The target is a DUF4351 domain-containing protein from Okeania.

Target sequence: MKESVIYQEIFQEGEQRAFQVGFERGFERGFQRGFERGFQKGQAKIIVLVLTHSLGIIYEEIEAKIRSLSISQLNELAIAQLNFTFLEDLINWLSESEN

Starting antibody Fv, with VH and VL each numbered sequentially: VH: QITLKESGPTLVKPTQTLTLTCTFSGFSLSDSRGSTSWIRQPPGKALEWLASILAGDFKVYNPSLKSRLTVTKDTSKNQVVLTMTNMDPVDTATYYCARRVSKSSTYWGQGTLVTVSS VL: DIQMTQSPSSLSTSVGDRVTITCRASQDINKHLAWYQQKPGKAPKLLIYDATSLQSGVASRFSGSGSGTDFTFTISSLQPEDVATYFCQQYYSLLYTFGQGTKLEIK

This is the structural model for those sequences.
């Protein structure tokens, strides 16, 4: 009787700890992904704004390519764009990045 | 020196397909940045842009003519090719190819007159 | 599409006169405008880029001004060799468009 109750309490504690560890890992991964996605979206938006002002109309297809770049690629683009003088420079840069 | 030369038929019958070739000298398409455009000018009228091909085979077409136009690049022959389907007498024009490597560096071919007539 | 409206369509004037040609864009194109000269049977020749910048090797009597939607091309003192058709081109978009041109003659 007592041994059976004690056994169930230990088992229930083990389930709660396993759930808590899984929840904490899921939360950390979700927060990290959410922050990176928000940062990437914000970075891409600013880069598109600057490119549009300096180079002219960015086509939907080209804008979509920029918005799909990794944070690292967007950092590279943010620096490379300082040397762009016309739209073809952007398209040349994007084609080289796919390779 | 970068030079461009248009080549192709000078007389085309209505409904036929026109194929024009722009051949580049003084640089290699495989090593070069920029865009190549096809532009036409009917006798005594304004210039009309037709199509452009950029790096990565990115292509842009005049929306009013898009269904009739194809532009391609052959880097092994150092050529850009324009195909325009279903030719009509109103398409009679001088056809130019032009290369833009910067906002201040633009090169034009001499142009080729294409007459569309029965 | 960005429409370019150019005026006048033709102009006849005397050697030494000041020539003014205007180009209006249907929307703001910043400074992404070029001016070309075209002589009969020849390809267009770039004179001015970015609305105001004189191309290398082009005579200083040619100039451009404006930004946004309204642009002006000027020849300060017309010379006999300037007889040609002049036109603007926008490159704010990859869908390039041209003004209809101004035929310049000497009377």
């Amino acid at each position: 009787m007592k041994e059976s109750v004690i056994y169930q309490e230990i088992f229930q504690e083990g389930e709660q700890r396993a759930f808590q560890v899984g929840f904490e890992r899921g939360f950390e991964r979700g927060f990290q992904r959410g922050f990176e996605r928000g940062f990437q979206k914000g970075q891409a938006k600013i880069i598109v704004l600057v490119l549009t002002h300096s180079l002219g109309i960015i086509y939907e297809e080209i804008e979509a390519k920029i918005r799909s770049l990794s944070i690292s690629q967007l950092n590279e683009l943010a620096i490379a764009q300082l040397n762009f003088t016309f739209l073809e420079d952007l398209i040349n840069w994007l084609s080289e990045s796919e390779n | 020196q970068i030079t461009l030369k248009e080549s192709g038929p000078t007389l085309v019958k209505p409904t036929q397909t026109l194929t024009l070739t722009c051949t580049f000298s003084g640089f290699s398409l495989s090593d070069s940045r920029g865009s190549t455009s096809w532009i036409r000018q009917p006798p005594g009228k304004a210039l009309e842009w037709l199509a452009s091909i950029l790096a990565g085979d990115f292509k842009v077409y005049n929306p009013s003519l898009k269904s009739r136009l194809t532009v391609t690049k052959d880097t092994s022959k150092n050529q850009v090719v324009l195909t325009m389907t279903n030719m009509d007498p109103v398409d009679t024009a001088t056809y130019y190819c032009a290369r833009r490597v910067s906002k201040s560096s633009t090169y034009w071919g001499q142009g080729t007159l294409v007459t569309v007539s029965s | 599409d960005i429409q370019m409206t150019q005026s006048p369509s033709s102009l006849s004037t005397s050697v030494g006169d000041r020539v003014t040609i205007t180009c209006r864009a249907s929307q703001d194109i910043n400074k992404h405008l070029a001016w070309y000269q075209q002589k009969p049977g020849k390809a267009p020749k770039l004179l001015i880029y970015d609305a105001t910048s004189l191309q290398s090797g082009v005579a200083s009597r040619f100039s451009g001004s404006g930004s946004g939607t309204d642009f002006t091309f000027t020849i300060s003192s017309l010379q006999p060799e300037d007889v040609a058709t002049y036109f603007c081109q926008q490159y704010y978009s990859l869908l390039y468009t041209f003004g209809q041109g101004t035929k310049l003659e000497i009377k």

All structures and binding changes described here are computed predictions, not laboratory measurements.

The first variant makes the swap N30E in VL CDR1, where Asn30 forms a hydrogen bond to the backbone of target His53. Predicted binding is sharply reduced, and the complex can no longer be modelled reliably. One plausible reason is that glutamate cannot donate a hydrogen bond and brings a negative charge close to backbone oxygens. The starting design remains the incumbent, the design on which the next variant is built.

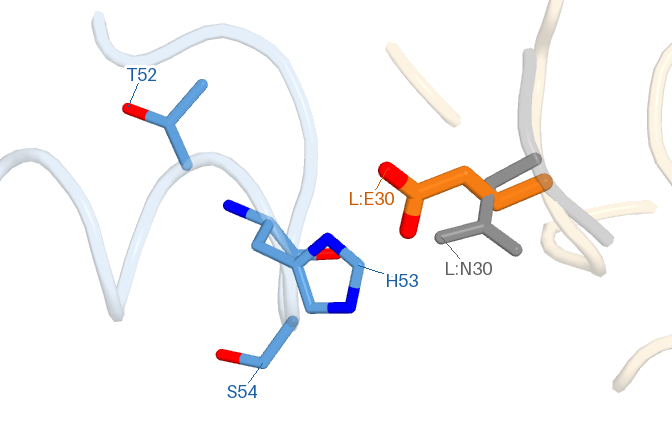
VL N30E beside target Thr52, His53 and Ser54, with the old side chain in gray, the new one in orange and target residues in blue. Here and below, any dashes link polar atoms that lie close in one sampled model; the discussion ignores those that don't recur across predictions.

In VH CDR2, G56Y replaces a glycine that only grazes target Ser95. This swap greatly reduces predicted binding. No dependable structure emerges, but there may be too little room for a tyrosine ring, or the loop may need the backbone freedom of glycine. Gly56 stays.

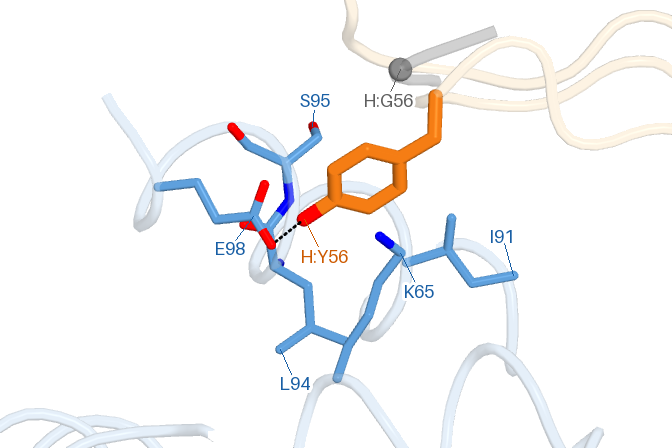
VH G56Y with target Lys65, Ile91, Leu94, Ser95 and Glu98.

The swap L94I alters VL CDR3, where Leu94 rests against target Tyr59 and Leu87. Predicted binding is reduced, and the new contacts are too uncertain to describe. Isoleucine is as large as leucine but branches nearer the backbone, which may fit less well in this setting. The incumbent stands.

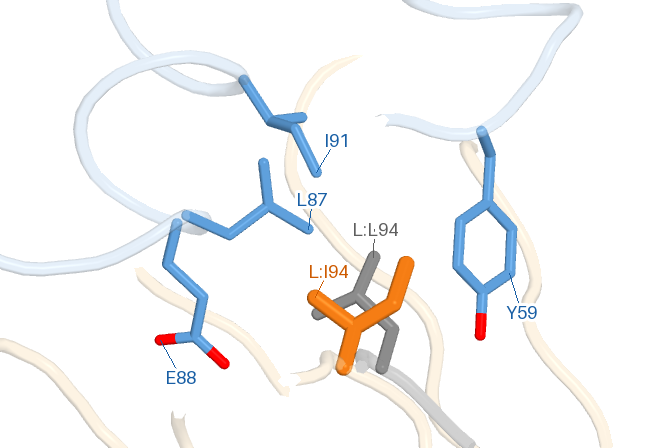
VL L94I near target Tyr59, Leu87, Glu88 and Ile91.

The next variant pairs the same VL L94I with H32F in VL CDR1. In the incumbent, His32 hydrogen-bonds to the backbone of target Ser54 and touches Leu55, while VL Leu94 meets target Tyr59 and Leu87. Together the swaps improve predicted binding. Phe32 lies across target Ser54, Leu55 and Gly56, and Ile94 keeps the partners of leucine. Contacts also appear in VH: Ala55 reaches target Ile91, Phe58 reaches target Tyr59, and Arg100 forms a salt bridge with target Glu88. Since L94I alone is unfavorable, the gain probably depends on the phenylalanine, whose nonpolar face may suit the end of this target helix. Both swaps pass into the new incumbent.

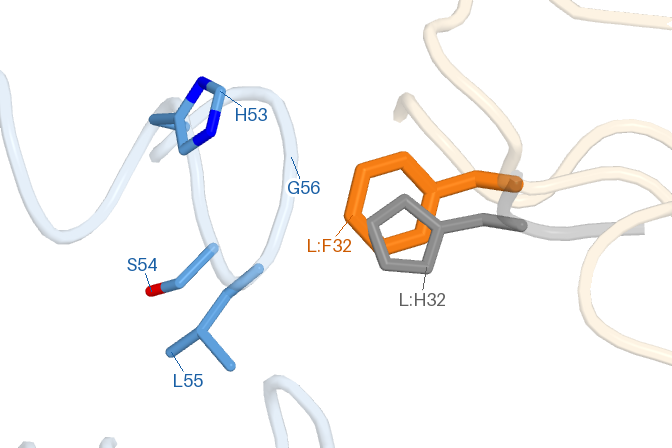
VL H32F beside target His53, Ser54, Leu55 and Gly56.

In VH CDR2, L54Y replaces a leucine lying against target Glu88 and Ile91. Predicted binding is improved. Tyr54 touches the same residues, while neighboring VH Ala55 loses its contact with target Ile91, so the contacts alone do not explain the gain. A broad ring with a polar tip may be a better cover for a patch that is part hydrophobic and part charged. The incumbent now carries VH L54Y along with VL H32F and L94I.

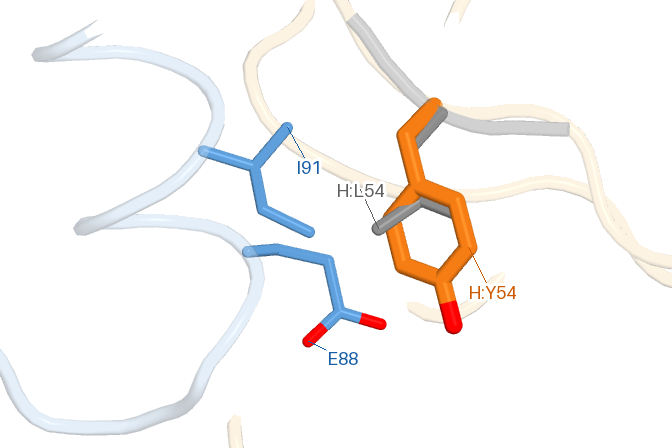
VH L54Y with target Glu88 and Ile91.

The swap R33S falls in VH CDR1, where the incumbent's Arg33 contacts target Phe86 and Asn92 and forms a salt bridge with Asp89. Predicted binding is essentially unchanged. Ser33 retains only the contact with Asn92, which suggests that the salt bridge adds little overall. Ion pairs at a protein surface often barely repay the cost of shedding water and immobilizing a long side chain. The incumbent keeps Arg33.

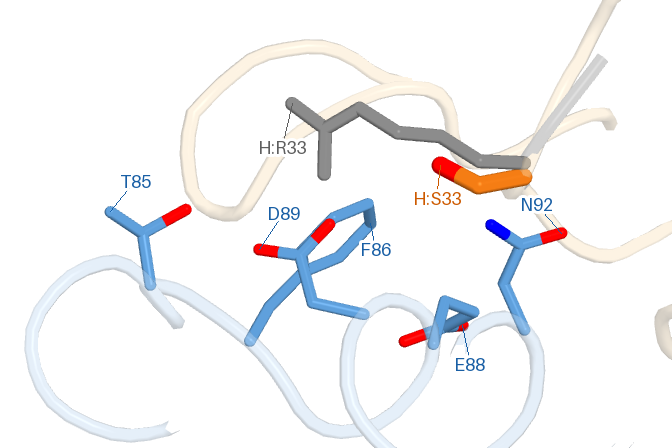
VH R33S among target Thr85, Phe86, Glu88, Asp89 and Asn92.

Two VH swaps come together next, S35R in CDR1 and Y54F in CDR2. Ser35 touches and hydrogen-bonds to target Glu88, and Tyr54 covers target Glu88 and Ile91. The result is a large reduction in predicted binding. Phe54 keeps the tyrosine's partners, and Arg35 makes a salt bridge with Glu88, but VH Arg100 loses its own bridge to that residue. VH Arg33 switches from target Asp89 to Glu96, and VH Phe58 leaves target Tyr59. New hydrogen bonds to target Thr85 and Ser95 do not make up the difference. A bulky arginine may crowd the site around Glu88, although the missing tyrosine hydroxyl could also matter. Neither swap is kept.

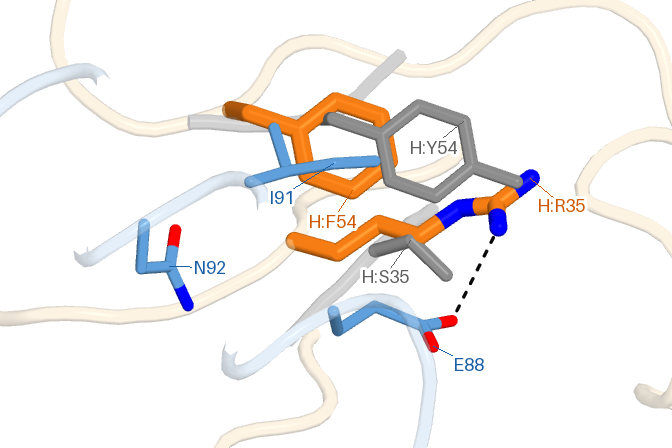
VH S35R and Y54F with target Glu88, Ile91 and Asn92.

Another variant combines S32K in VH CDR1 with the reversion F32H in VL. VH Ser32 only brushes target Asn92, whereas VL Phe32 spans target Ser54, Leu55 and Gly56. Predicted binding is reduced. The lysine remains at the margin of Asn92, and the histidine holds only Leu55, although VL Asn30 regains its hydrogen bond to the backbone of target His53. The smaller footprint of histidine is the likelier cause, but this pair alone cannot establish that. The incumbent is retained.

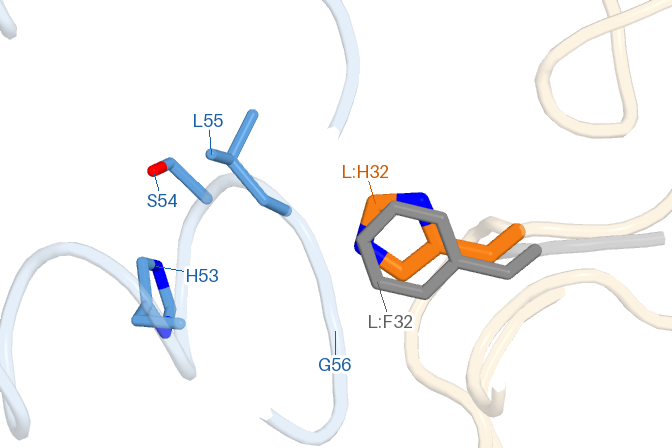
VL F32H near target His53, Ser54, Leu55 and Gly56.

In VH CDR3, R100D reverses the charge of an arginine that leans on target Phe86 and pairs with Glu88. Predicted binding is strongly reduced. Asp100 makes neither interaction and puts its carboxylate near that of Glu88. Attraction has probably turned into repulsion, and Arg100 stays.

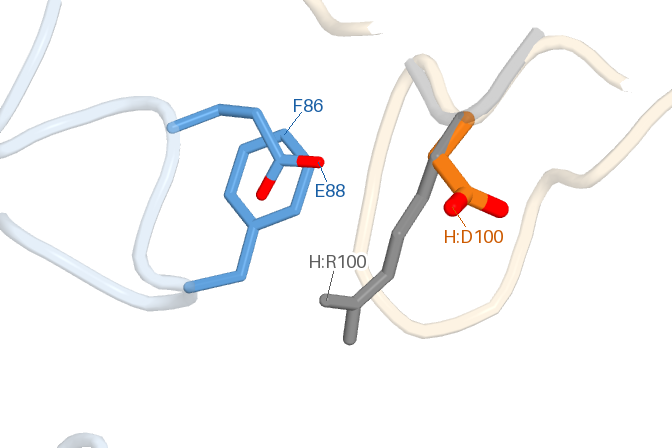
VH R100D with target Phe86 and Glu88.

One position along, VH V101I adds a carbon to a valine that is in only faint contact with target Phe86. The swap leaves predicted binding about the same. Ile101 is just as loosely engaged with Phe86, so the extra bulk seems to find nothing to fill. The incumbent keeps its valine.

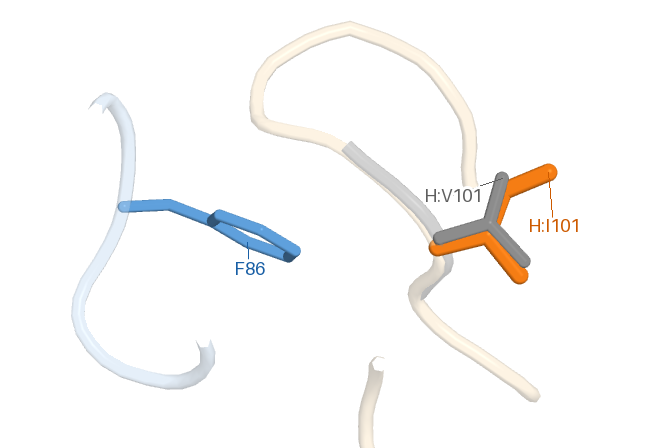
VH V101I beside target Phe86.

The next variant introduces two VH lysines, D31K in CDR1 and G56K in CDR2. Asp31 has no consistent contact with the target, and Gly56 grazes target Ser95. Predicted binding is reduced. Lys31 likewise finds no steady partner, while Lys56 settles against Ser95, so an added contact is no guarantee of a gain. As with G56Y, the loop may be better off with glycine, though the charge reversal at VH position 31 may contribute. Both swaps are dropped.

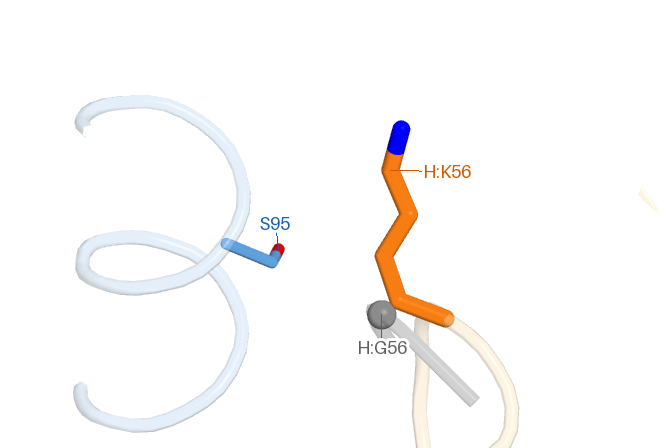
VH G56K beside target Ser95.

In VL, F32Y in CDR1 is combined with S93W in CDR3. Phe32 lies over target Ser54, Leu55 and Gly56, and Ser93 now just reaches target Ile57. This pair reduces predicted binding by a wide margin. Tyr32 hydrogen-bonds to the backbone of target His53 and Ser54 and touches Leu55, while Trp93 lies against target Ile57 and Tyr59. These contacts look favorable and do not account for the loss. The hydroxyl may pull the ring out of position, or the tryptophan may strain its loop, but the two effects cannot be separated. The incumbent stands.

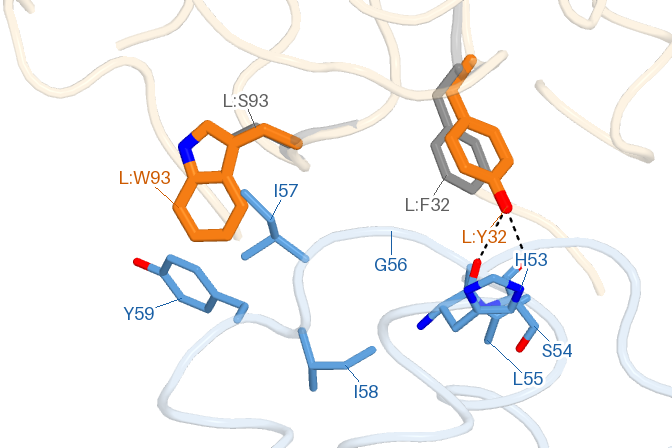
VL F32Y and S93W along the target segment from His53 to Tyr59.

VL F32H is then made alone, again replacing the ring that covers target Ser54, Leu55 and Gly56. Predicted binding is reduced. His32 only skims those residues. With no other swap involved, this shows that phenylalanine is preferred here, probably because its larger, less polar ring sits more snugly on this surface. Phe32 is retained.

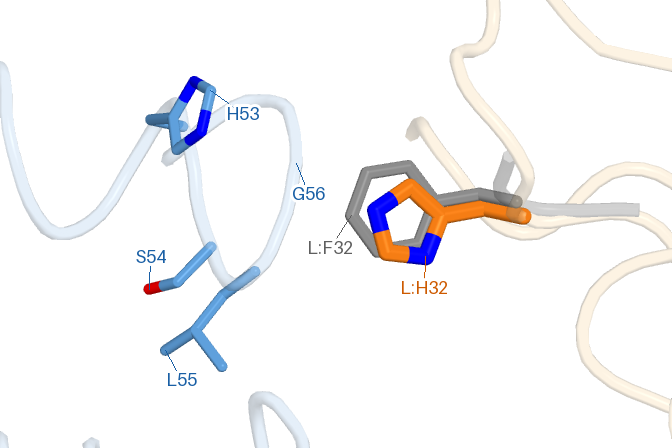
VL F32H with target His53, Ser54, Leu55 and Gly56.

The adjacent swaps R100F and V101R move the arginine one step along VH CDR3. In the incumbent, Arg100 contacts target Phe86 and bridges to Glu88, and Val101 lies at the edge of Phe86. Predicted binding is greatly reduced, with no reliable placement of the antibody on the target. Because the loop's net charge is preserved, the exact position of the arginine may be what matters, though either new side chain could also fit poorly. The variant is set aside.

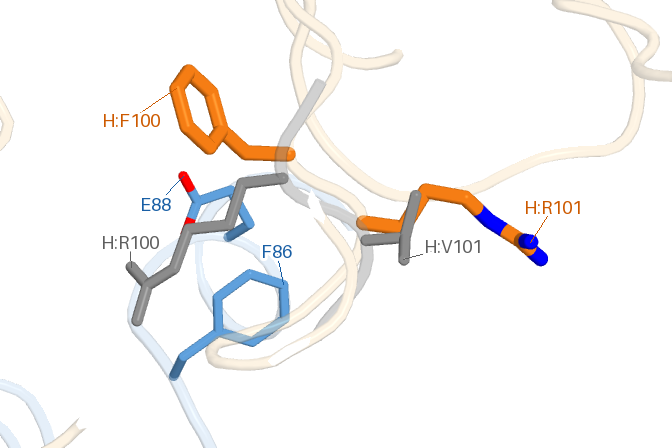
VH R100F and V101R with target Phe86 and Glu88.

VH S32K is also made alone, at the serine that brushes target Asn92. Predicted binding is effectively unchanged. Lys32 still makes only glancing contact with Asn92, and a new hydrogen bond from VH Arg33 to target Thr85 brings no evident benefit. This supports the reading that VL F32H causes the loss when the two swaps are paired. Ser32 stays in the incumbent.

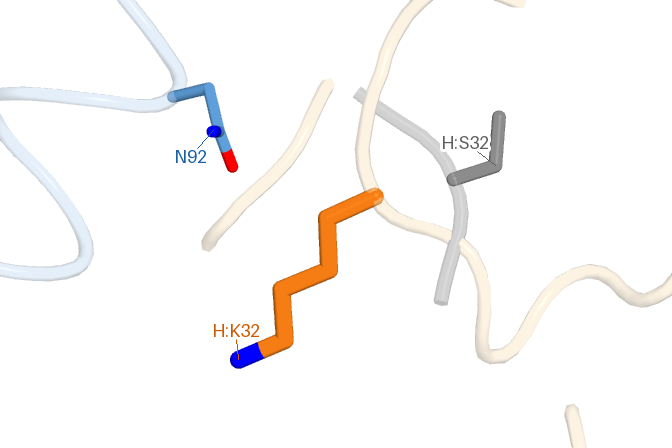
VH S32K beside target Asn92.

A further VH variant joins G34K in CDR1 with K103F in CDR3. Gly34 lightly touches target Glu88, and Lys103 has slight contact with target Thr85 and Phe86. Predicted binding is sharply reduced, and the modelled complex is too uncertain to interpret. Replacing the glycine could distort the loop next to VH Ser35, or phenylalanine could be a poor substitute for the flexible, charged lysine. Neither swap can be singled out, and neither is kept.

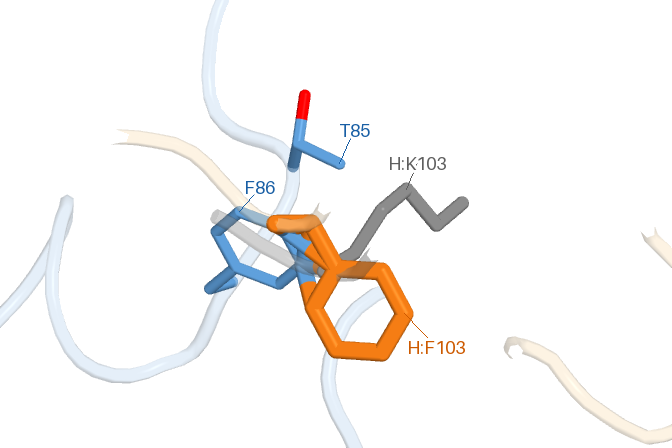
VH K103F near target Thr85 and Phe86.

The best design overall is therefore the incumbent carrying VH L54Y, VL H32F and VL L94I. Its predicted binding is greatly improved over the start, and its interface is modelled with moderate confidence.

Final sequence: VH: QITLKESGPTLVKPTQTLTLTCTFSGFSLSDSRGSTSWIRQPPGKALEWLASIYAGDFKVYNPSLKSRLTVTKDTSKNQVVLTMTNMDPVDTATYYCARRVSKSSTYWGQGTLVTVSS VL: DIQMTQSPSSLSTSVGDRVTITCRASQDINKFLAWYQQKPGKAPKLLIYDATSLQSGVASRFSGSGSGTDFTFTISSLQPEDVATYFCQQYYSILYTFGQGTKLEIK

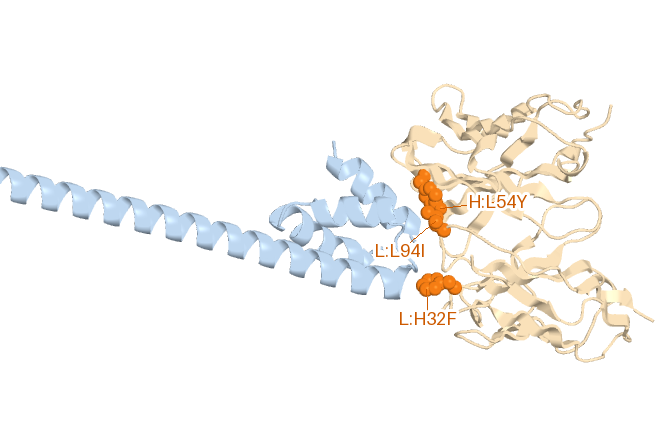
The whole final complex, with the target in pale blue, the binder in pale orange and the side chains changed by VH L54Y, VL H32F and VL L94I as orange spheres.

The predictions favor a binder that brings aromatic rings to two patches of this target: phenylalanine at VL position 32 over target Ser54 to Gly56, and tyrosine at VH position 54 over target Glu88 and Ile91. Glu88 also appears to want a positive partner, supplied by VH Arg100, and a small hydrogen-bonding neighbor, supplied by VH Ser35. The hydrophobic surface around target Tyr59 is met by VH Phe58, VH Val60 and VL Ile94, although isoleucine is never shown to be better than leucine there. VL Tyr92 adds a backbone hydrogen bond with target Ile57. Like VH Phe58 and Val60, it is never varied, so its importance is inferred from the modelled contacts alone.

VH positions 32, 33 and 101 accept the single swaps S32K, R33S and V101I without predicted gain. The predictions argue against acidic residues at VL position 30 and VH position 100, against histidine at VL position 32, and against a large side chain in place of VH Gly56. Enlarging VH Gly34, VH Ser35 or VL Ser93 also calls for caution, though that evidence comes only from paired swaps.